Biochemist: The target is a DUF1659 domain-containing protein from Bacillaceae: MAAESLTDSALKLTFETGVDANGEPIFKSKSLNNVKITATPDQLYVIANALHPLQTHNLTNVERRDTSVVTGP

The starting minibinder is: NDEDEESQDEFYKELARNVLRKFLGDEEEDEELLDLIREAIRLIFELAIGDPEDPEETARELLRVFAEIARISPDIADFLERFAERVFRLANQ

Here is the predicted structure of the unmutated complex.
Amino acid sequence: MAAESLTDSALKLTFETGVDANGEPIFKSKSLNNVKITATPDQLYVIANALHPLQTHNLTNVERRDTSVVTGP
Amino acid sequence: NDEDEESQDEFYKELARNVLRKFLGDEEEDEELLDLIREAIRLIFELAIGDPEDPEETARELLRVFAEIARISPDIADFLERFAERVFRLANQ
Repeated sequence: MAAESLTDSALKLTFETGVDANGEPIFKSKSLNNVKITATPDQLYVIANALHPLQTHNLTNVERRDTSVVTGP
Repeated sequence: NDEDEESQDEFYKELARNVLRKFLGDEEEDEELLDLIREAIRLIFELAIGDPEDPEETARELLRVFAEIARISPDIADFLERFAERVFRLANQ
């Protein structure tokens, strides 16, 4: 039976940074790499929102991107 | 995806500019201080939610960076130290 091992996590944060010429919202994404693979969703969410004193844009999405190694039995 | 994402370094630099602007205004262009603030922010997040190869060395480097910032602007150093304390507290909940 094959196995899977989580080996890396990254955090992708999406902010609404303005409005384009057509009146549509502009979104920009920022990445934080080398995130602890043991970080919980609560920890990630709270830390992403702790960025507020360092910037003025609304945080609209928080994503975790995981990489796993798949090995045979 | 690289097309829609800023590099981590550019993100930290943007945050550092925001901190500089907060304390010194739009006209300040102290690149040494900007780089120190950027490095402090990087080290804070590396310690809080990252996976540093040597956490003790990373923490020592953050303390050195705080000291360098404090030599130039004690107010910015205070702000970043309080920010770090808050982030570290949240990371350990």

Structural biologist: Every structure and binding outcome here is predicted, with no measured affinities behind them.

Biochemist: What does Y12→V do? Binder Y12, in helix 1, rests against target L32.

Structural biologist: Predicted affinity is higher, so this becomes the template. V12 makes no steady contact, but binder E5 and E6 engage the target's strand at S29 and S31, and binder F45 shifts from target I47 to L32. Removing the bulky ring may let these neighbours settle.

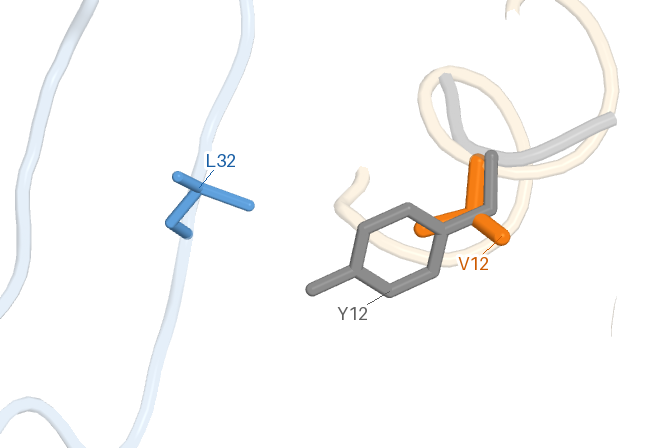
Y12→V near target L32, with the old side chain gray, the new one orange and target residues blue. Here and below, any dashes link polar atoms that lie close in one sampled model; a bond that most other predictions lack is treated as absent in the text.

Biochemist: And D2→N? This binder loop residue only grazes target K12.

Structural biologist: Predicted affinity is essentially unchanged, and the template stays. N2 finds no steady partner, so the lost charge probably matters little.

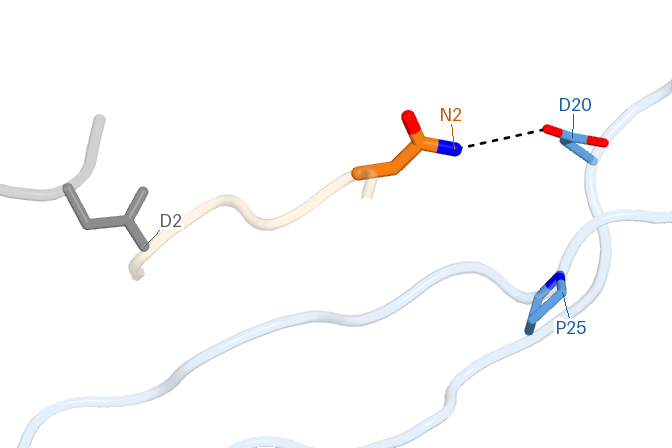
D2→N near target D20 and P25, with the old binder overlaid on the new pose.

Biochemist: What about I49→L, in helix 2? The isoleucine touches target I47 and shares a backbone hydrogen bond with K36.

Structural biologist: A predicted gain, making this the template. Leucine keeps the same partners, so the contacts don't explain it; its different branching may fit better.

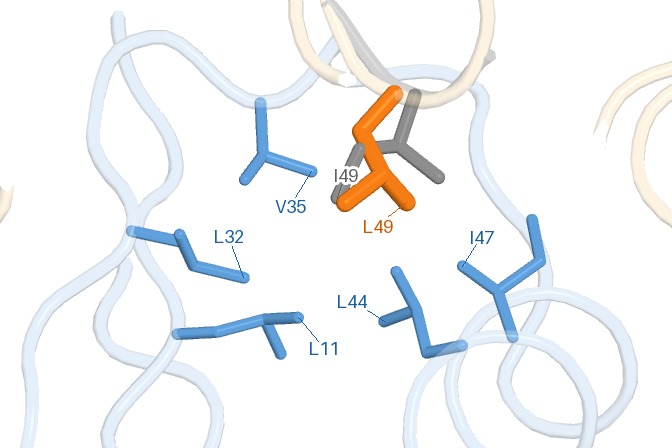
I49→L among target L32, V35 and I47.

Biochemist: Take E5→M/L49→I/A91→Q. E5 lies along target K12 and S29 to S31, hydrogen-bonding to S31 and forming a salt bridge with R65. L49 holds target K36 and I47, and A91's backbone bonds to target Q43.

Structural biologist: The predicted loss is large. M5 keeps the packing but neither polar link, I49 adds target V35, and Q91 still bonds to Q43. Losing the salt bridge and undoing the leucine could both contribute.

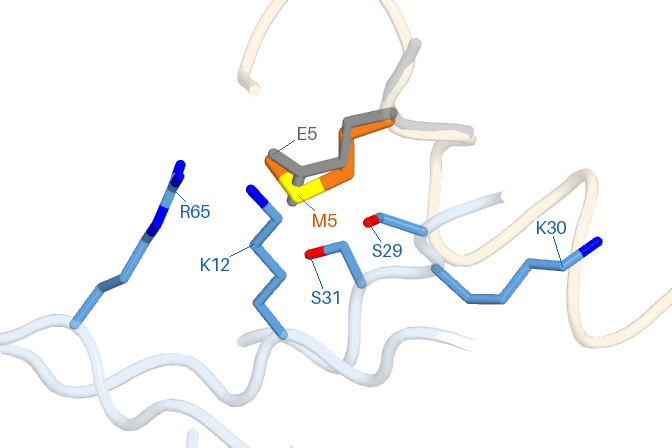
E5→M beside target K12, S31 and R65.

Biochemist: How does F83→H fare? That ring in helix 4 covers target L51 and L54.

Structural biologist: It is a poorer predicted binder. H83 keeps only L54, and a smaller, polar ring probably suits this hydrophobic patch less well.

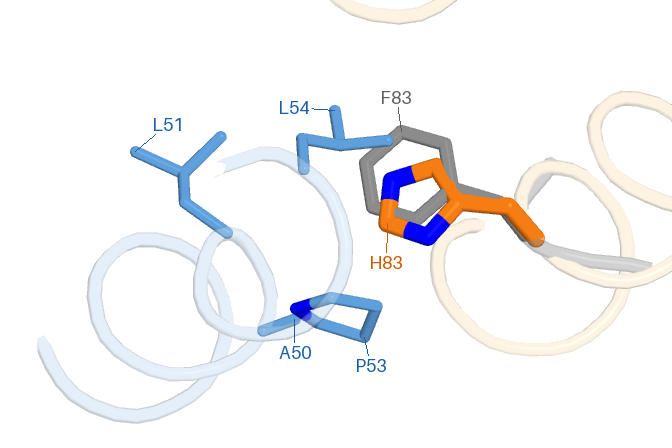
F83→H by target L51 and L54.

Biochemist: And G50→V, where the binder loop brushes target N34 and K36?

Structural biologist: The predicted effect is negative. V50 leans on N34, while binder E5 loses its hydrogen bond to target S31. Valine may restrict a backbone that needs glycine's freedom.

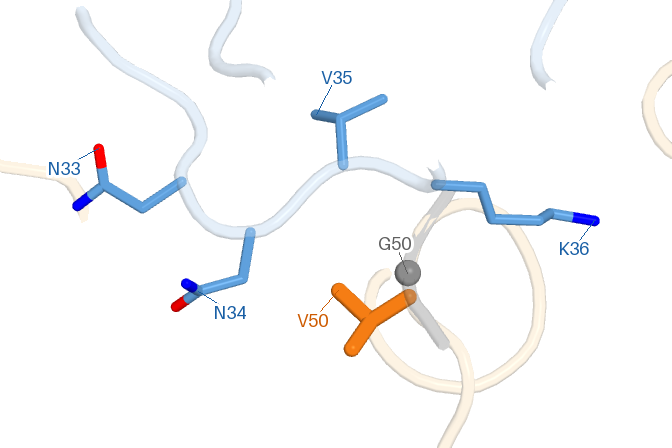
G50→V alongside target N34 and K36.

Biochemist: What if the ring covering target L51 and L54 gets the swap F83→L?

Structural biologist: Predicted affinity is lower. Like histidine, leucine retains L54 but misses L51, suggesting that reach matters as well as hydrophobicity.

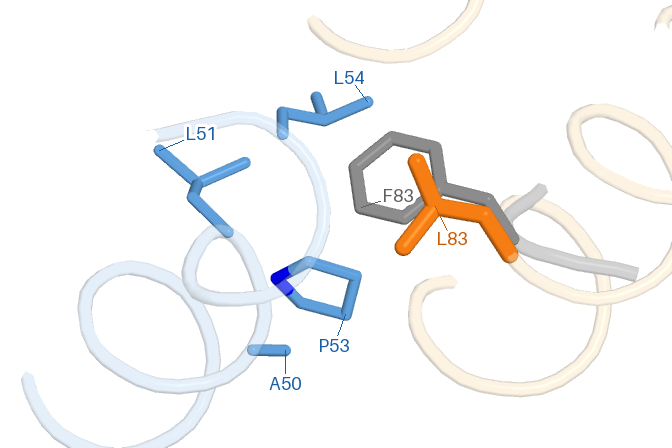
F83→L facing target L51 and L54.

Biochemist: Consider L15→I/L49→M/A91→K. In the template, L15 meets target L54 and Q55, L49 meets K36 and I47, and A91 meets Q43.

Structural biologist: This is a much poorer predicted binder. No reliable binding arrangement emerges, so the contacts can't tell us which swap is responsible.

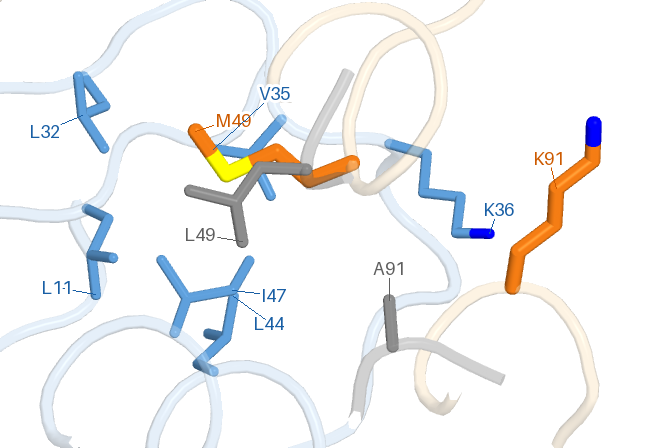
L49→M/A91→K, with target V35, K36 and I47.

Biochemist: What about E6→D? E6 pairs its backbone with target S29 and S31 and forms a salt bridge with K30.

Structural biologist: The predicted effect is neutral, so the template stands. D6 preserves the pairing and the salt bridge, which apparently tolerate a shorter acid.

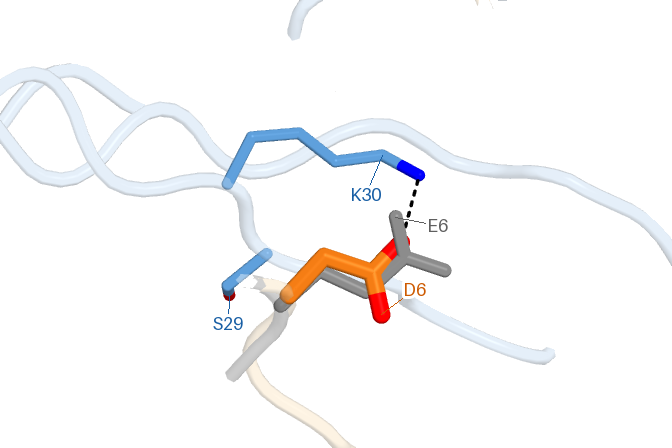
E6→D beside target S29 and K30.

Biochemist: And F11→L? This helix 1 ring nestles among target L13, F15, K30, L32 and L51.

Structural biologist: Predicted affinity is far lower. L11 keeps only K30 and L32, probably leaving a largely hydrophobic pocket underfilled.

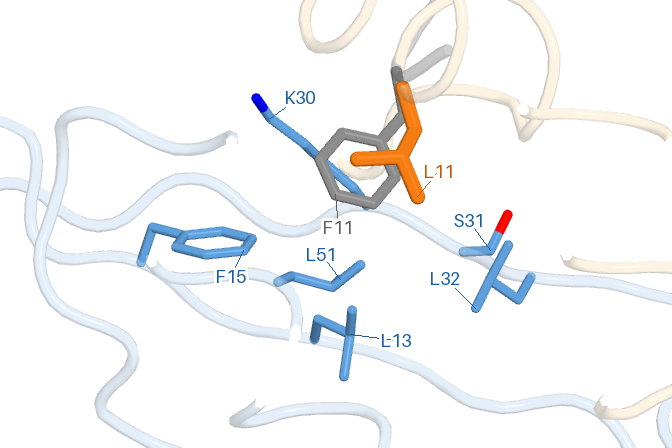
F11→L among target L13, F15, L32 and L51.

Biochemist: How about Q8→V? Q8, also in helix 1, touches target L32 and hydrogen-bonds to the backbone of N33.

Structural biologist: A large predicted loss. V8 touches both, but its side chain cannot hydrogen-bond, and binder E6 loses its backbone pairing with target S31. Glutamine may help anchor the neighbouring loop.

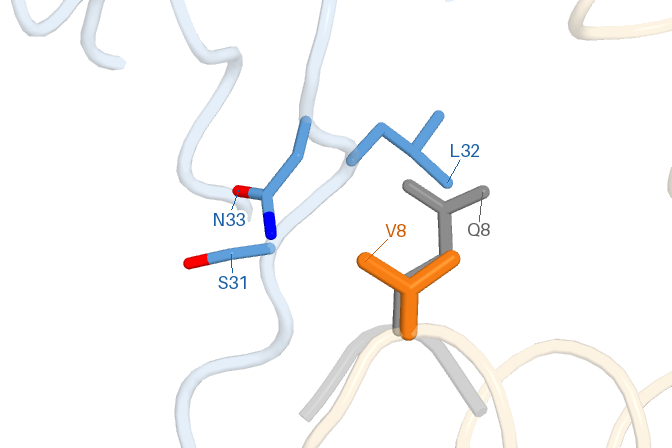
Q8→V next to target L32 and N33.

Biochemist: And Q8→Y, at that same contact with target L32 and N33?

Structural biologist: The predicted effect is strongly negative. Y8 lies against both without the hydrogen bond. As with valine, packing seems a poor substitute for it.

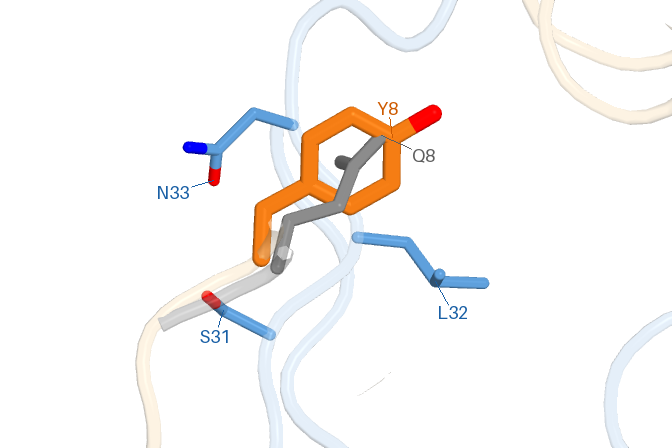
Q8→Y against target L32 and N33.

Biochemist: What does L49→F do to the position holding target I47 and K36?

Structural biologist: Predicted affinity is lower. F49 keeps those and adds target L32 and V35, but binder A91 loses its bond to target Q43. The larger ring may nudge the binder out of place.

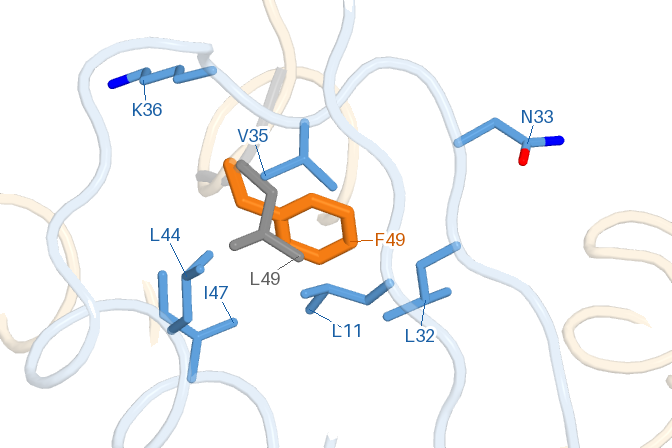
L49→F among target L32, V35 and I47.

Biochemist: Take E6→R/L15→D/L90→Y. E6 engages target S29 to S31, L15 touches L54 and Q55, and L90, in helix 4, touches V46.

Structural biologist: The predicted loss is large, with no trustworthy pose. Arginine near target K30 could be repelled, and aspartate is costly to bury against L54, but neither cause is isolated.

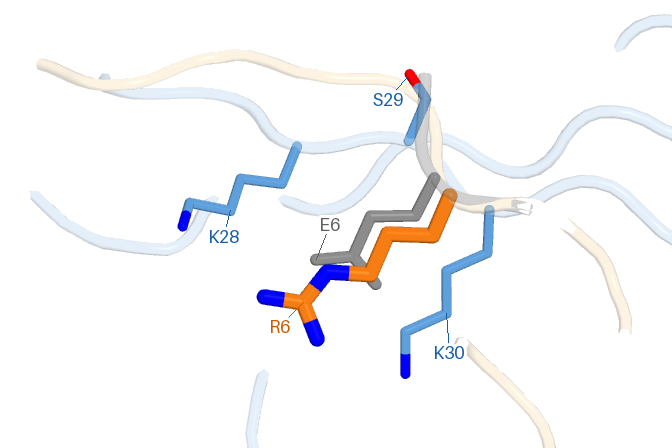
E6→R near target K28, S29 and K30.

Biochemist: And E5→H/F83→M/Q93→S? E5 bonds to target S31 and R65, F83 covers L51 and L54, and Q93 skims Q43.

Structural biologist: It is a far poorer predicted binder. H5 has no steady partner, M83 misses L51, and S93 remains marginal. Binder E6 also loses its pairing with target S31. Both the loop and the hydrophobic patch seem weakened, so the blame may be shared.

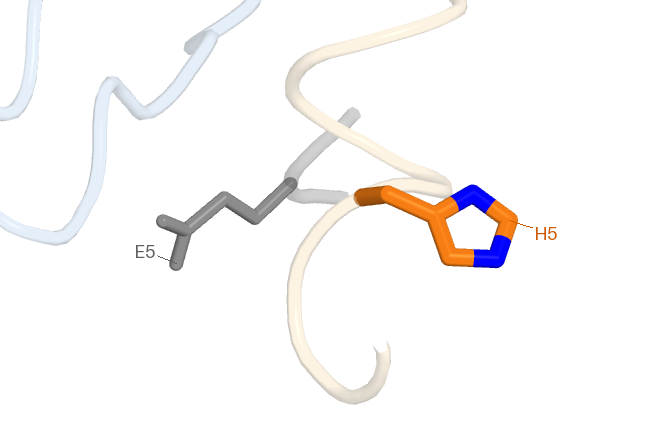
E5→H, with the old binder overlaid on the new pose and no target residue near enough to draw.

Biochemist: What about E6→Y/Q8→T/N18→F? E6 has its strand pairing and salt bridge to target K30, while Q8 and N18 bond to the backbones of target N33 and L54, respectively.

Structural biologist: Predicted affinity is about level, and the template remains. Y6 keeps the pairing without the salt bridge, T8 hydrogen-bonds to target S31 and N33, and F18 trades its bond for packing against target L54, Q55 and T56. Threonine may preserve glutamine's anchoring, though gains and losses could be cancelling.

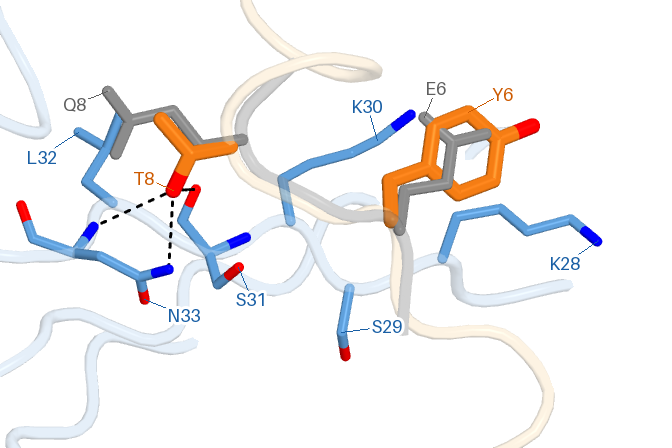
E6→Y/Q8→T along target K30, S31 and N33.

Biochemist: How does D4→W fare? This loop aspartate makes only glancing contact with target S29.

Structural biologist: A predicted loss. W4 rests on target K28, which doesn't explain the result; its bulk may hinder the loop.

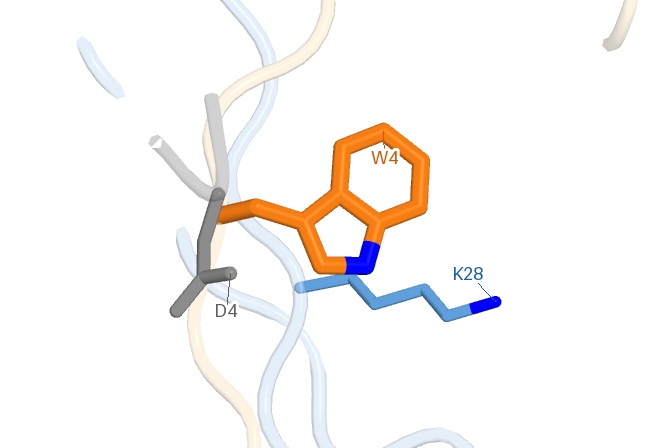
D4→W beside target K28.

Biochemist: And L90→Y alone, where leucine touches target V46?

Structural biologist: There is no clear predicted change, so the template stays. Y90 keeps V46 and adds a backbone bond to target Q43. The site seems to have room, which points toward E6→R or L15→D in the earlier combination.

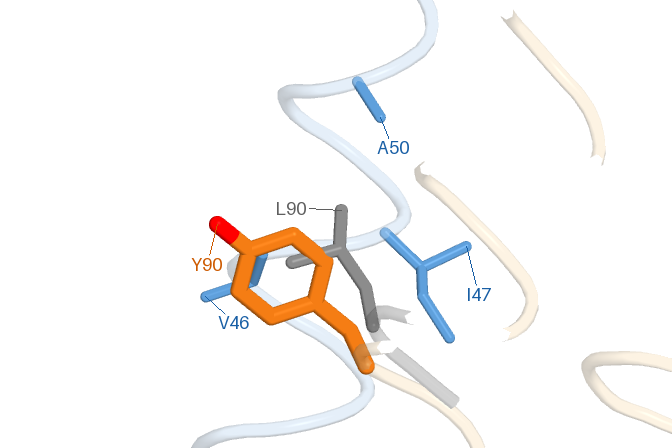
L90→Y by target V46, I47 and A50.

Biochemist: Consider D2→N/D4→G/F11→Y. D2 has no steady partner in this template, D4 brushes target S29, and F11 sits among target L13, F15, K30, L32 and L51.

Structural biologist: The predicted effect is positive, and this candidate becomes the template. Y11 gives up L13 and L51 but, unlike leucine, keeps F15, and it hydrogen-bonds to target Q55. N2 only grazes the target, while G4 pairs its backbone with target S29, and binder N1 and E3 pair with target F27. Extended strand pairing and the hydroxyl may both help, but no swap can take sole credit.

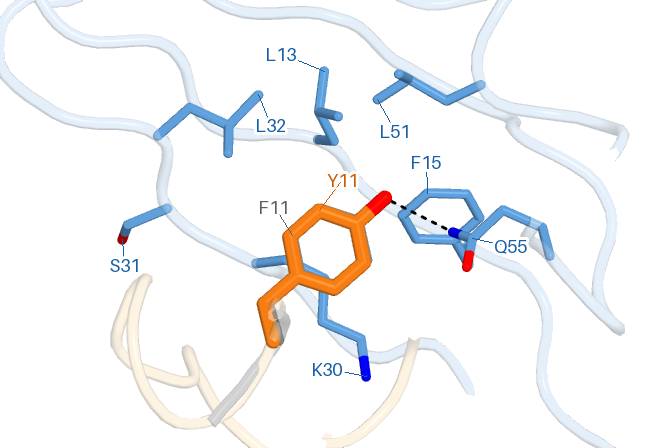
F11→Y among target F15, K30, L32 and Q55.

Biochemist: Which design is best overall?

Structural biologist: That one, a far better predicted binder than the start. It carries D2→N/D4→G/F11→Y/Y12→V/I49→L: NNEGEESQDEYVKELARNVLRKFLGDEEEDEELLDLIREAIRLIFELALGDPEDPEETARELLRVFAEIARISPDIADFLERFAERVFRLANQ

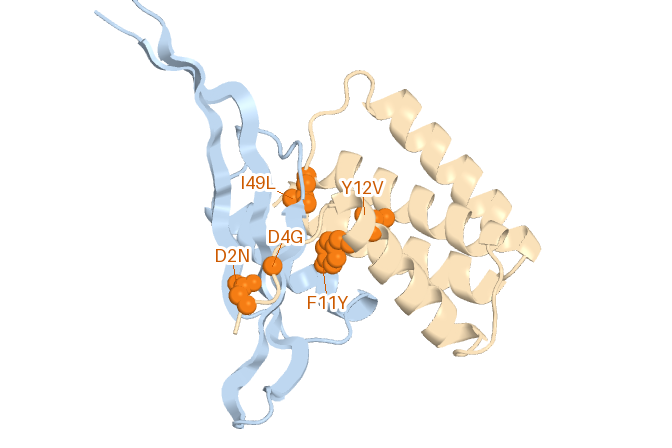
The final complex, with the target pale blue, the binder pale orange and side chains changed from the start as orange spheres.

Biochemist: What does this target want from a binder?

Structural biologist: The predictions favor an N-terminal loop that pairs with the target's strand from F27 to S31, with glutamate at binder position 5 reaching target R65 and glycine possibly helping at 4. They favor hydrogen bonding from position 8 to target N33, an aromatic ring at 11 against target F15 and L32, and valine over tyrosine at 12.

On the target's helical face, they favor leucine at binder position 49 against I47, followed by glycine at 50, and phenylalanine at 83 spanning L51 and L54. Binder L15, F45 and F79 also cover this face, though none was changed alone.

They disfavor shrinking the rings at binder positions 11 and 83, adding bulk at 4, 49 or 50, and trading position 8's hydrogen bond for packing alone.